Design review of a minibinder against a PilZ domain-containing protein

The target was a PilZ domain-containing protein from Acidobacteriota, possibly a single domain of it: MMKPDSEGGHFTTERRHNDRKKLIVDVRFEGGDATGIANTRDIGSGGFYMTTTAELTTGMPLVAKLTLGGRELRLDGVVAYTDPGHGVGVRFKDISDEDLNFLESALDLDA

The starting binder had this sequence: SLSLKEQKKIVFEEAKEEFYDYFTNELGIDVSKETFDIFFNKNLGWVLQMNYEEIEEFIDVLDDALFHSEDRILEELKQQ

The predicted pose of the binder on its target:
Amino acid sequence: MMKPDSEGGHFTTERRHNDRKKLIVDVRFEGGDATGIANTRDIGSGGFYMTTTAELTTGMPLVAKLTLGGRELRLDGVVAYTDPGHGVGVRFKDISDEDLNFLESALDLDA
Amino acid sequence: SLSLKEQKKIVFEEAKEEFYDYFTNELGIDVSKETFDIFFNKNLGWVLQMNYEEIEEFIDVLDDALFHSEDRILEELKQQ
């Protein structure tokens, strides 16, 4: 394992293909017995983090409706982790190429 | 040989060092490493405690957690 170069560490490296943005997006979600509304704190091509009081558990399947760029996106995901006292991370699953292209375009709007 | 627990700890400490350098060198925050360690662990220590199947899974979760937590840590450090 390499130790620090002048700049990089592997934690400044992009994860997969995400262009993760600190963006507040309204989310309507359904997963298991939980349904609700929340806001993201950040979102990327691989998933998002939302602040919520809903009782969600790691591994739980979840459907998320996101409004981005004037279009509502309905994406399947899974609860990847719970952040005690703050919220949950959600990873997208089986996202179609069309939805992925739209998501990436909407998030990468003019950086 | 390195166990998964040992690998996680090495990676976690590397992330901490990287963010300390970023906060102090790039953002100009005047904070000791000791104080930064306290706030970093407070906000991210739970990641180290979760169960994972392999090191790549840990890295993915830690990276996500760092991305959404960095502003919270920064704000807390500014309040001392």
């Amino acid at each position: 394992m390499m130790k620090p170069d002048s700049e990089g560490g592997h934690f400044t490296t992009e994860r997969r293909h995400n262009d993760r943005k600190k963006l507040i997006v309204d989310v309507r979600f359904e997963g298991g017995d939980a349904t609700g509304i929340a806001n993201t704190r950040d979102i990327g091509s691989g998933g998002f983090y939302m602040t919520t009081t809903a009782e969600l558990t790691t591994g739980m399947p979840l459907v998320a409706k996101l409004t981005l760029g004037g279009r509502e996106l309905r994406l399947d995901g899974v609860v990847a982790y719970t952040d005690p006292g703050h919220g949950v991370g959600v990873r997208f699953k089986d996202i179609s190429d069309e939805d992925l292209n739209f998501l990436e375009s909407a998030l990468d709007l003019d950086a | 040989s390195l166990s998964l627990k040992e690998q996680k700890k090495i990676v976690f400490e590397e992330a901490k060092e990287e963010f300390y350098d970023y906060f102090t060198n790039e953002l100009g925050i005047d904070v000791s490493k000791e104080t930064f360690d306290i706030f970093f662990n407070k906000n991210l220590g739970w990641v180290l405690q979760m169960n994972y199947e392999e090191i790549e899974e840990f890295i993915d979760v830690l990276d996500d957690a760092l991305f959404h937590s960095e502003d919270r840590i920064l704000e807390e450090l500014k309040q001392q």

All structures and binding effects here were computed rather than measured, and they may be mistaken.

The first design combined the binder mutations V61I and H68S, and its computed binding was essentially unaltered. On helix 3, Ile61 rested against target Tyr81 as valine had. Ser68 kept the histidine's contact with target Tyr49 and hydrogen bond to Tyr81, and traded packing against target Tyr81 and Asp83 for a hydrogen bond to Asp42, perhaps an even exchange. The starting binder remained the running best.

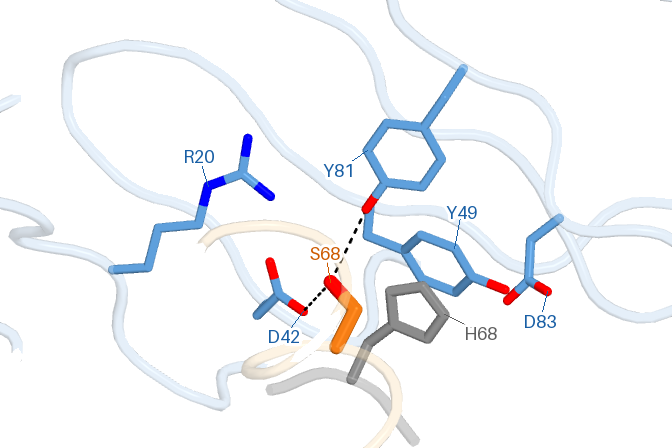
H68S with target Asp42, Tyr49, Tyr81 and Asp83, showing the old side chain in gray, the new one in orange and target residues in blue. Each close-up shows one of several predicted models, with close polar atoms joined by dashes; only those that persist from model to model count as bonds in the text.

Grafting V61M, F67Y and E70T onto the running best loosened its predicted grip. Binder Val61 had touched target Tyr81, Phe67 had lain across target Arg20, Lys21, Lys22 and Asp42, and binder Glu70 had formed a salt bridge with that Lys22. The variant could not be placed reliably, and no single mutation could be blamed.

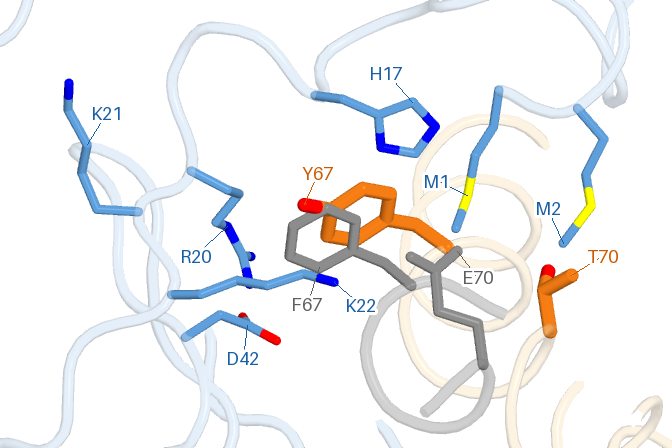
F67Y and E70T beside target Arg20, Lys21, Lys22 and Asp42.

For D60E, D63H and E70K, the predicted binding outlook was negative. On binder helix 3, Asp60 had had no steady partner, while Asp63 had touched target Phe11. Replacing Glu70 with lysine put a positive charge where the binder had paired with target Lys22. Repulsion was plausible, though no dependable structure was available to support it.

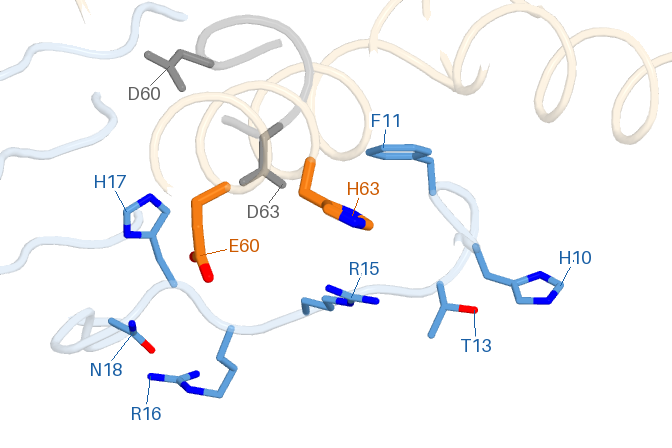
D63H and D60E with target Phe11, Arg15 and Arg16.

The computed result for E14I with H68D was weaker binding. Glu14 on binder helix 1 had only grazed target His10, whereas His68 had sat among target Tyr49, Tyr81 and Asp83. An aspartate there may have been repelled by target Asp42 and Asp83, but the variant's position was uncertain and neither mutation was tested alone.

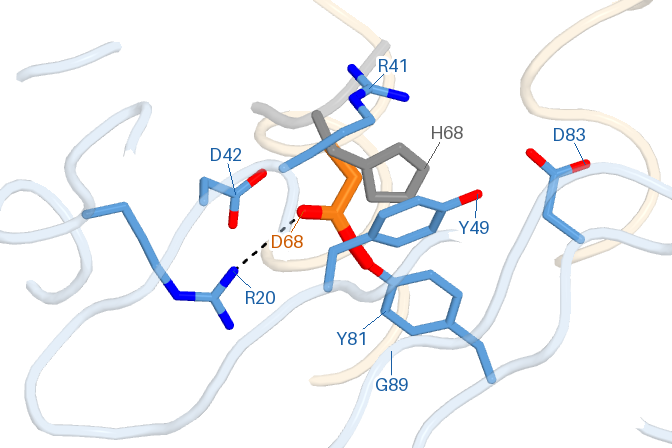
H68D among target Asp42, Tyr49, Tyr81 and Asp83.

Adding A65L and H68S to the running best left its modelled grip about the same. Binder Leu65 settled against target Tyr81, which alanine had scarcely reached, and Ser68 hydrogen-bonded to target Asp42 and Tyr81. Binder Asp64 moved its packing from target Tyr81 to Arg20. The contacts gained and lost apparently balanced, and the running best stayed as it was.

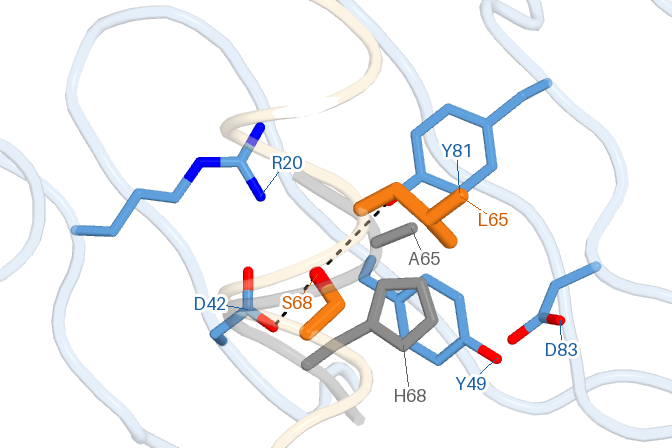
H68S and A65L with target Arg20, Asp42, Tyr49 and Tyr81.

L62G with E70Q had an unfavorable predicted outlook. Binder Leu62 had pressed against target Phe11, and Glu70 had paired with target Lys22. Glycine removed a hydrophobic side chain and glutamine removed a charge. Either loss could have mattered, and the variant gave no trustworthy complex to distinguish them.

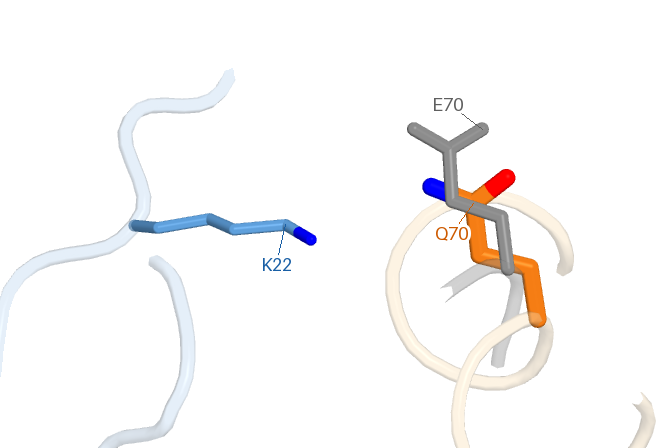
E70Q with target Lys22.

For V61E and F67Q together, computed binding was weaker, and the bound arrangement was unresolved. Both mutations made hydrophobic binder positions polar: Val61 had met the ring of target Tyr81, and Phe67 had covered the target stretch from Arg20 to Lys22. Arginine and lysine have long nonpolar stems, which may have suited a phenyl ring better than an amide.

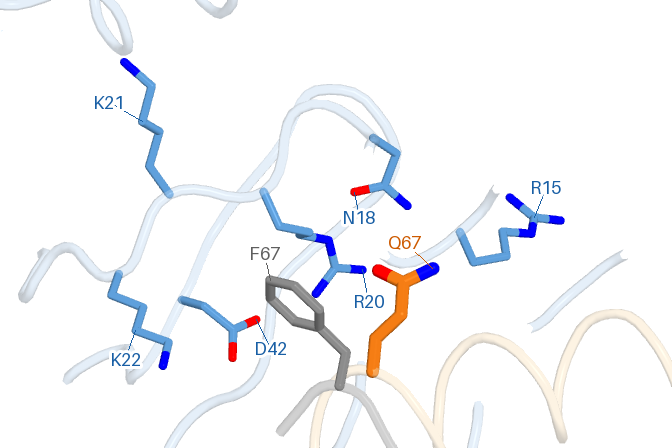
F67Q beside target Arg20, Lys21, Lys22 and Asp42.

Putting D64Q and H68K into the running best weakened its expected hold on the target. Binder Asp64 had formed a salt bridge with target Arg20, which a neutral glutamine could not reproduce. Lysine replaced a histidine that had hydrogen-bonded to target Tyr81 and leaned on Tyr49. Together the mutations made this face of helix 3 more positive near target Arg20, a possible cause of the loss, although the model left the new contacts undetermined.

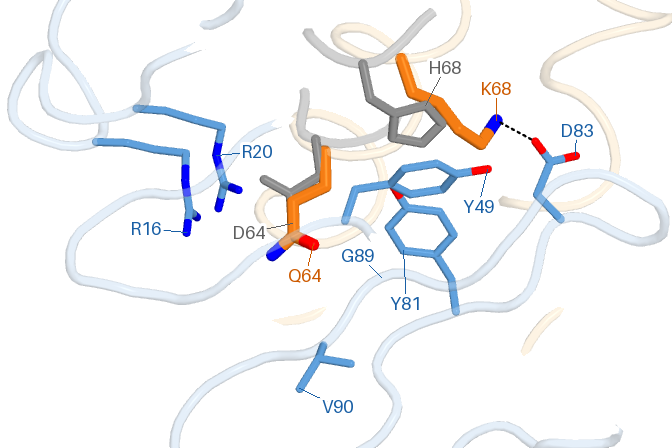
H68K and D64Q with target Arg20, Tyr49, Tyr81 and Asp83.

The binding outlook computed for F19W and F67R was negative. Phe19 on binder helix 1 had contacted target Phe11, where tryptophan may have been too bulky. Arginine at binder position 67 would have faced the already positive Arg20, Lys21 and Lys22 of the target. Both explanations remained inferences, since the variant had no well-defined placement.

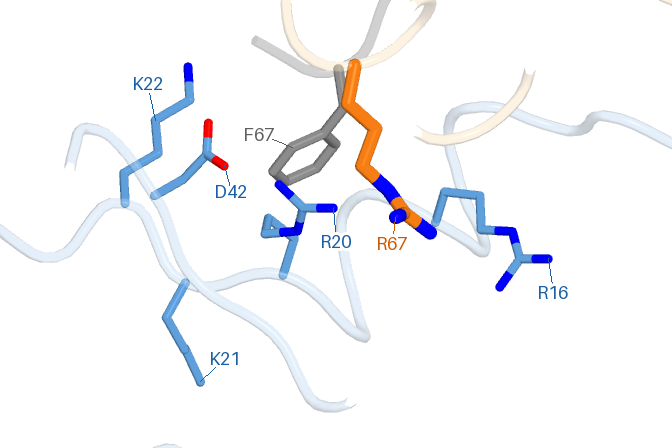
F67R with target Arg20, Lys21, Lys22 and Asp42.

A15L with L66E gave weaker computed binding. Binder Ala15 and Leu66 had both touched target Phe11, one from helix 1 and the other from helix 3, forming part of a pocket around its ring. A leucine in place of the small alanine may have crowded that pocket, while glutamate would have brought a charge into its nonpolar lining. The predicted complex was too uncertain to show whether either happened.

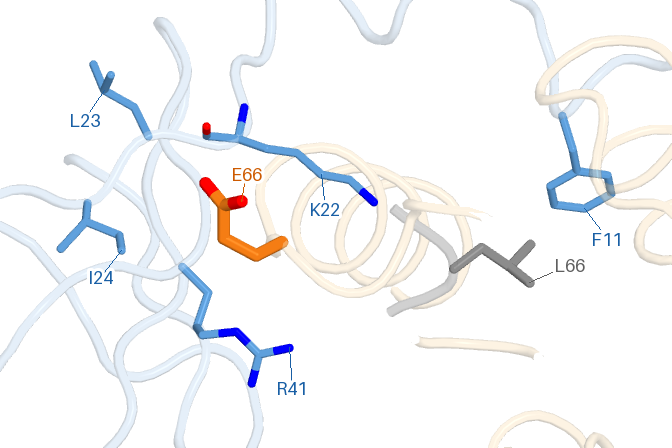
L66E, with the variant laid onto the earlier design's pose, near target Phe11, Lys22, Ile24 and Arg41.

Grafting E18L and D60P onto the running best was predicted to loosen its grip, and no clear binding mode emerged. Binder Glu18 had lain against target Gly9 and Phe11 and hydrogen-bonded to the Phe11 backbone, a bond that a leucine side chain cannot make. Binder Asp60 had no lasting contact to lose, but proline tends to break helices and may have distorted helix 3, which carried much of the interface.

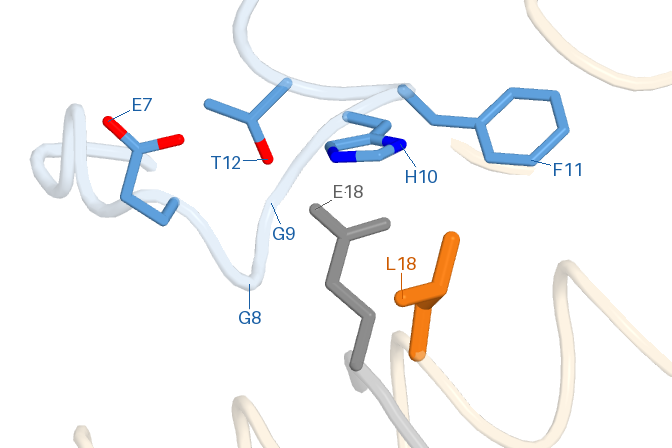
E18L with target Gly9, His10, Phe11 and Thr12.

For D63G, A65L and H68S, the predicted binding outlook was positive. Binder Leu65 again met target Tyr81, and Ser68 hydrogen-bonded to target Asp42 while touching Tyr49. Gly63 only brushed target Phe11 and Arg16, where aspartate had sat against Phe11, and binder Glu18 gained contact with target His10. Because A65L with H68S had been about neutral, the comparison pointed to D63G as the deciding mutation in this combination. Removing a carboxylate from beside the Phe11 ring may have made the pocket more hospitable. The design became the running best, and all three mutations were carried forward.

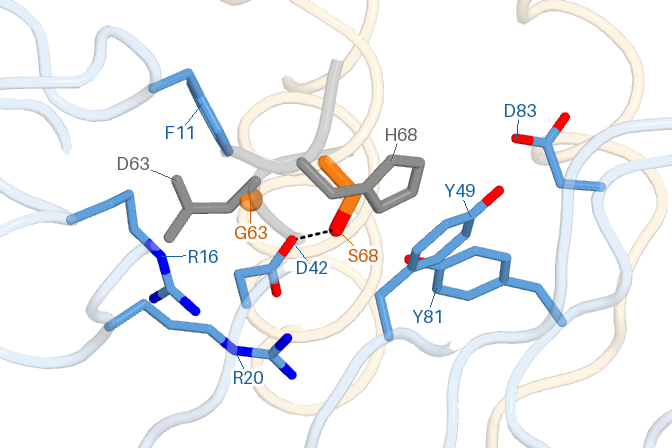
H68S and D63G with target Phe11, Arg16, Asp42 and Tyr49.

N51E with V61I gave much tighter computed binding. Binder position 51, in a loop, made no steady contact with the target as either asparagine or glutamate, and Ile61 lay against target Tyr81 as valine had. Elsewhere, binder Asp60 gained a salt bridge with target Arg15. The larger isoleucine may have fitted better alongside Leu65, and extra negative charge may have suited a target surface rich in arginine and lysine. Still, V61I had brought no gain when paired with H68S in the first design, and the contacts did not fully explain an improvement this large. Both mutations joined the running best.

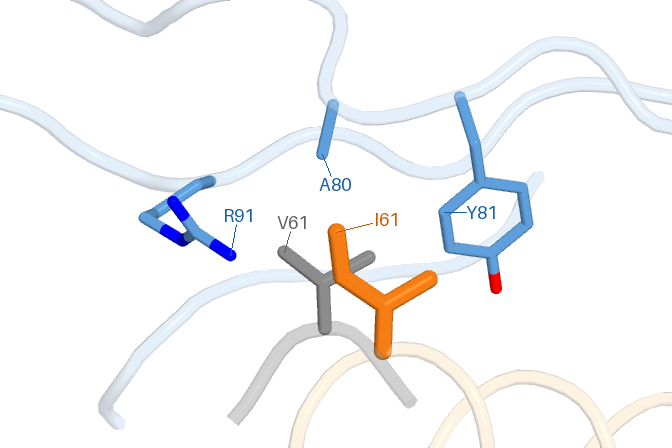
V61I with target Ala80, Tyr81 and Arg91.

Adding E18L, E56M and D64W to the running best loosened its modelled grip. Binder Trp64 reached a broad patch of the target, including Arg20, Phe48, Ala80, Tyr81 and Arg91, and hydrogen-bonded to target Asp42, but it gave up the aspartate's salt bridges with target Arg15 and Arg20. Binder Leu18 still touched target Phe11 but lost the hydrogen bonds to the backbone of His10 and Phe11, and position 56 stayed out of the interface. The binder shifted, drawing its Phe19 away from target Phe11 and Thr12 and its Tyr22 away from Thr12. The added packing apparently did not pay for these losses.

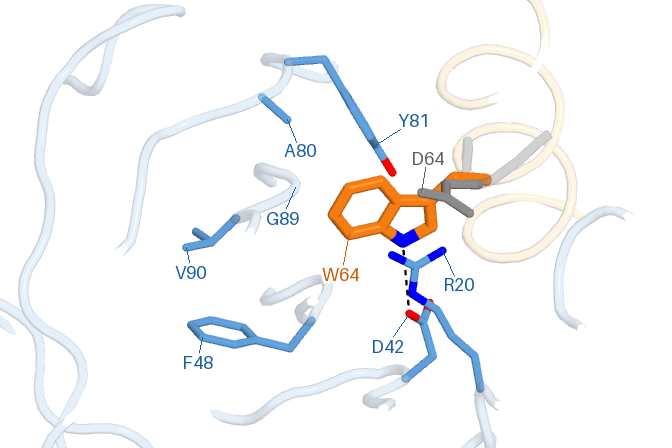
D64W among target Arg20, Asp42, Phe48, Ala80 and Tyr81.

The predicted outlook for D60Q with F67I was strongly negative. Binder Asp60 had held target Arg15 through a salt bridge and a backbone hydrogen bond, whereas Gln60 rested against target Arg91. Binder Phe67 had spread over target Arg15, Arg16, Arg20, Lys21, Lys22 and Asp42, while Ile67 reached only Asn18 and Asp42. The binder moved on the target, and its Phe19 and Tyr22 lost touch with target Thr12. A branched side chain probably could not cover the surface that the flat ring had, though the lost charge may also have contributed.

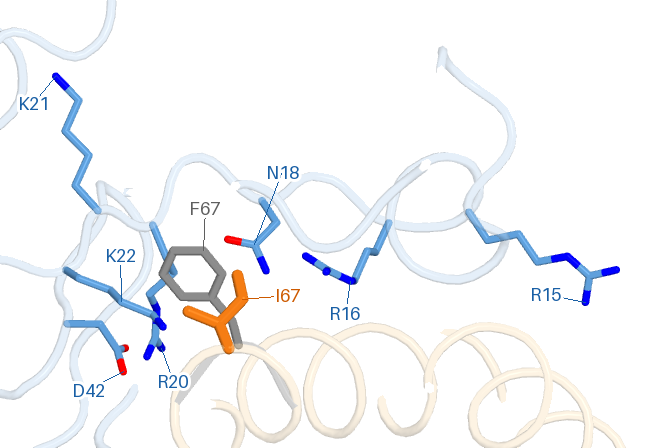
F67I with target Asn18, Arg20, Lys21, Lys22 and Asp42.

For F19Q and S69A, computed binding was far weaker. Binder Phe19 had pressed on target Phe11 and Thr12, and glutamine kept neither contact. The effect spread along helix 1: Val11 left target Phe11, Glu18 lost its bond to the Phe11 backbone, and Tyr22 left target Thr12. Binder Ser69 had only skimmed target Asp83, and alanine made no steady contact. Loss of the aromatic ring therefore seemed the likelier cause, although the mutations were not separated.

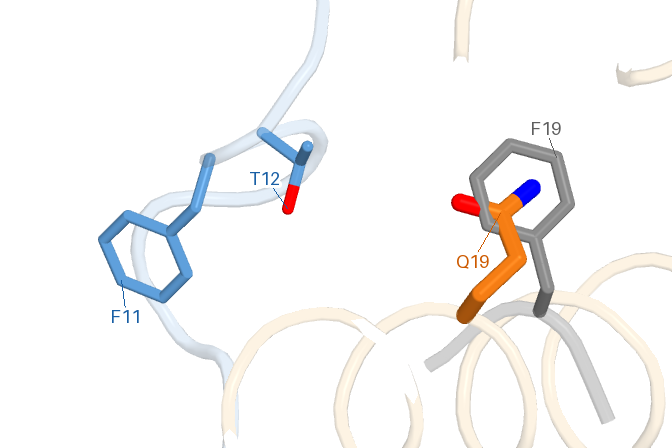
F19Q with target Phe11 and Thr12.

Grafting W46I, I61Y and F67Y onto the running best greatly weakened its predicted hold. Trp46 on binder helix 2 had covered the target from Tyr81 to Pro84, a stretch that isoleucine was probably too small to span. Tyrosine at binder position 61 may have crowded target Tyr81, and at position 67 it added a hydroxyl to a ring already surrounded by target side chains. With no reliable placement for the variant, the loss could not be divided among the three.

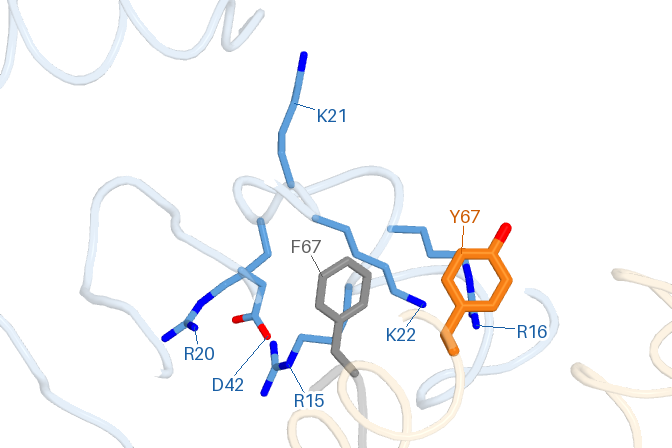
F67Y, with the variant laid onto the earlier design's pose, beside target Arg20, Lys21, Lys22 and Asp42.

F39I with Y52F had a favorable predicted binding outlook. Binder position 39 lay in helix 2 and position 52 in a loop, and neither made steady contact with the target before or after mutation. The salt bridge between binder Asp60 and target Arg15 was lost, so the contacts did not explain the gain. A change in the binder's own packing was one possibility. Both mutations were kept.

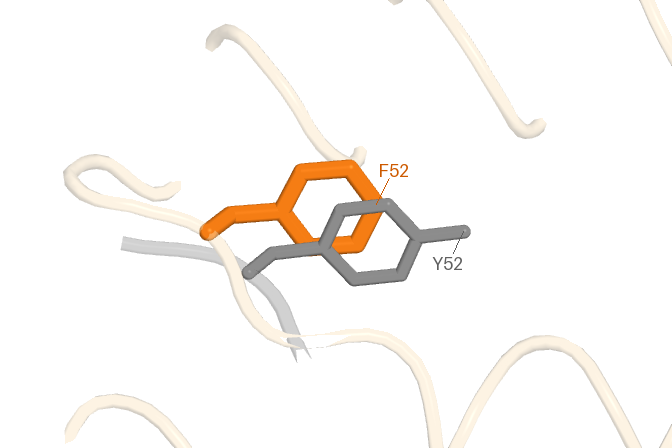
Y52F on the binder, with no target residue close enough to be drawn.

That design was the best overall. It carried F39I, N51E, Y52F, V61I, D63G, A65L and H68S, had a confidently modelled interface, and was predicted to bind far better than the starting binder. Its sequence was: SLSLKEQKKIVFEEAKEEFYDYFTNELGIDVSKETFDIIFNKNLGWVLQMEFEEIEEFIDILGDLLFSSEDRILEELKQQ

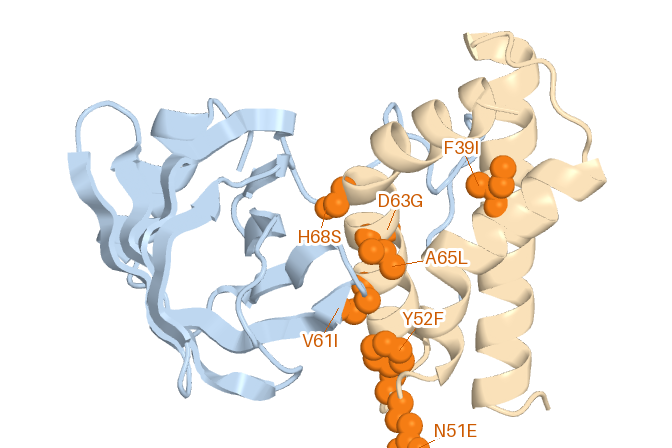
The whole final complex, with the target in pale blue, the binder in pale orange and the side chains that differ from the start as orange spheres.

The predictions favored a binder that enclosed target Phe11 in a nonpolar pocket, built here from Val11, Ala15, Phe19, Ile59, Leu62 and Leu66, with binder Glu18 hydrogen-bonding to the neighboring target backbone. At position 63, on the edge of that pocket, glycine was preferred to aspartate. A second hydrophobic group, binder Trp46, Met50, Ile61 and Leu65, gathered around target Tyr81. Binder Phe67 covered target Arg20 to Lys22, and every design that replaced it fared worse, though always alongside other mutations.

Around these patches the predictions favored complementary charges: binder Asp64 against target Arg20, binder Glu70 and Asp71 against target Lys22, and binder Arg72 against target Asp83. Position 68 accepted histidine or serine, both able to hydrogen-bond, whereas designs with aspartate or lysine there lost ground. Since the mutations came in groups, the cautions were inferred from combinations. The predictions weighed against putting polar or charged side chains into the hydrophobic patches, removing the acids at binder positions 18, 64 and 70, placing proline in helix 3, and adding bulk at the expense of salt bridges and backbone hydrogen bonds.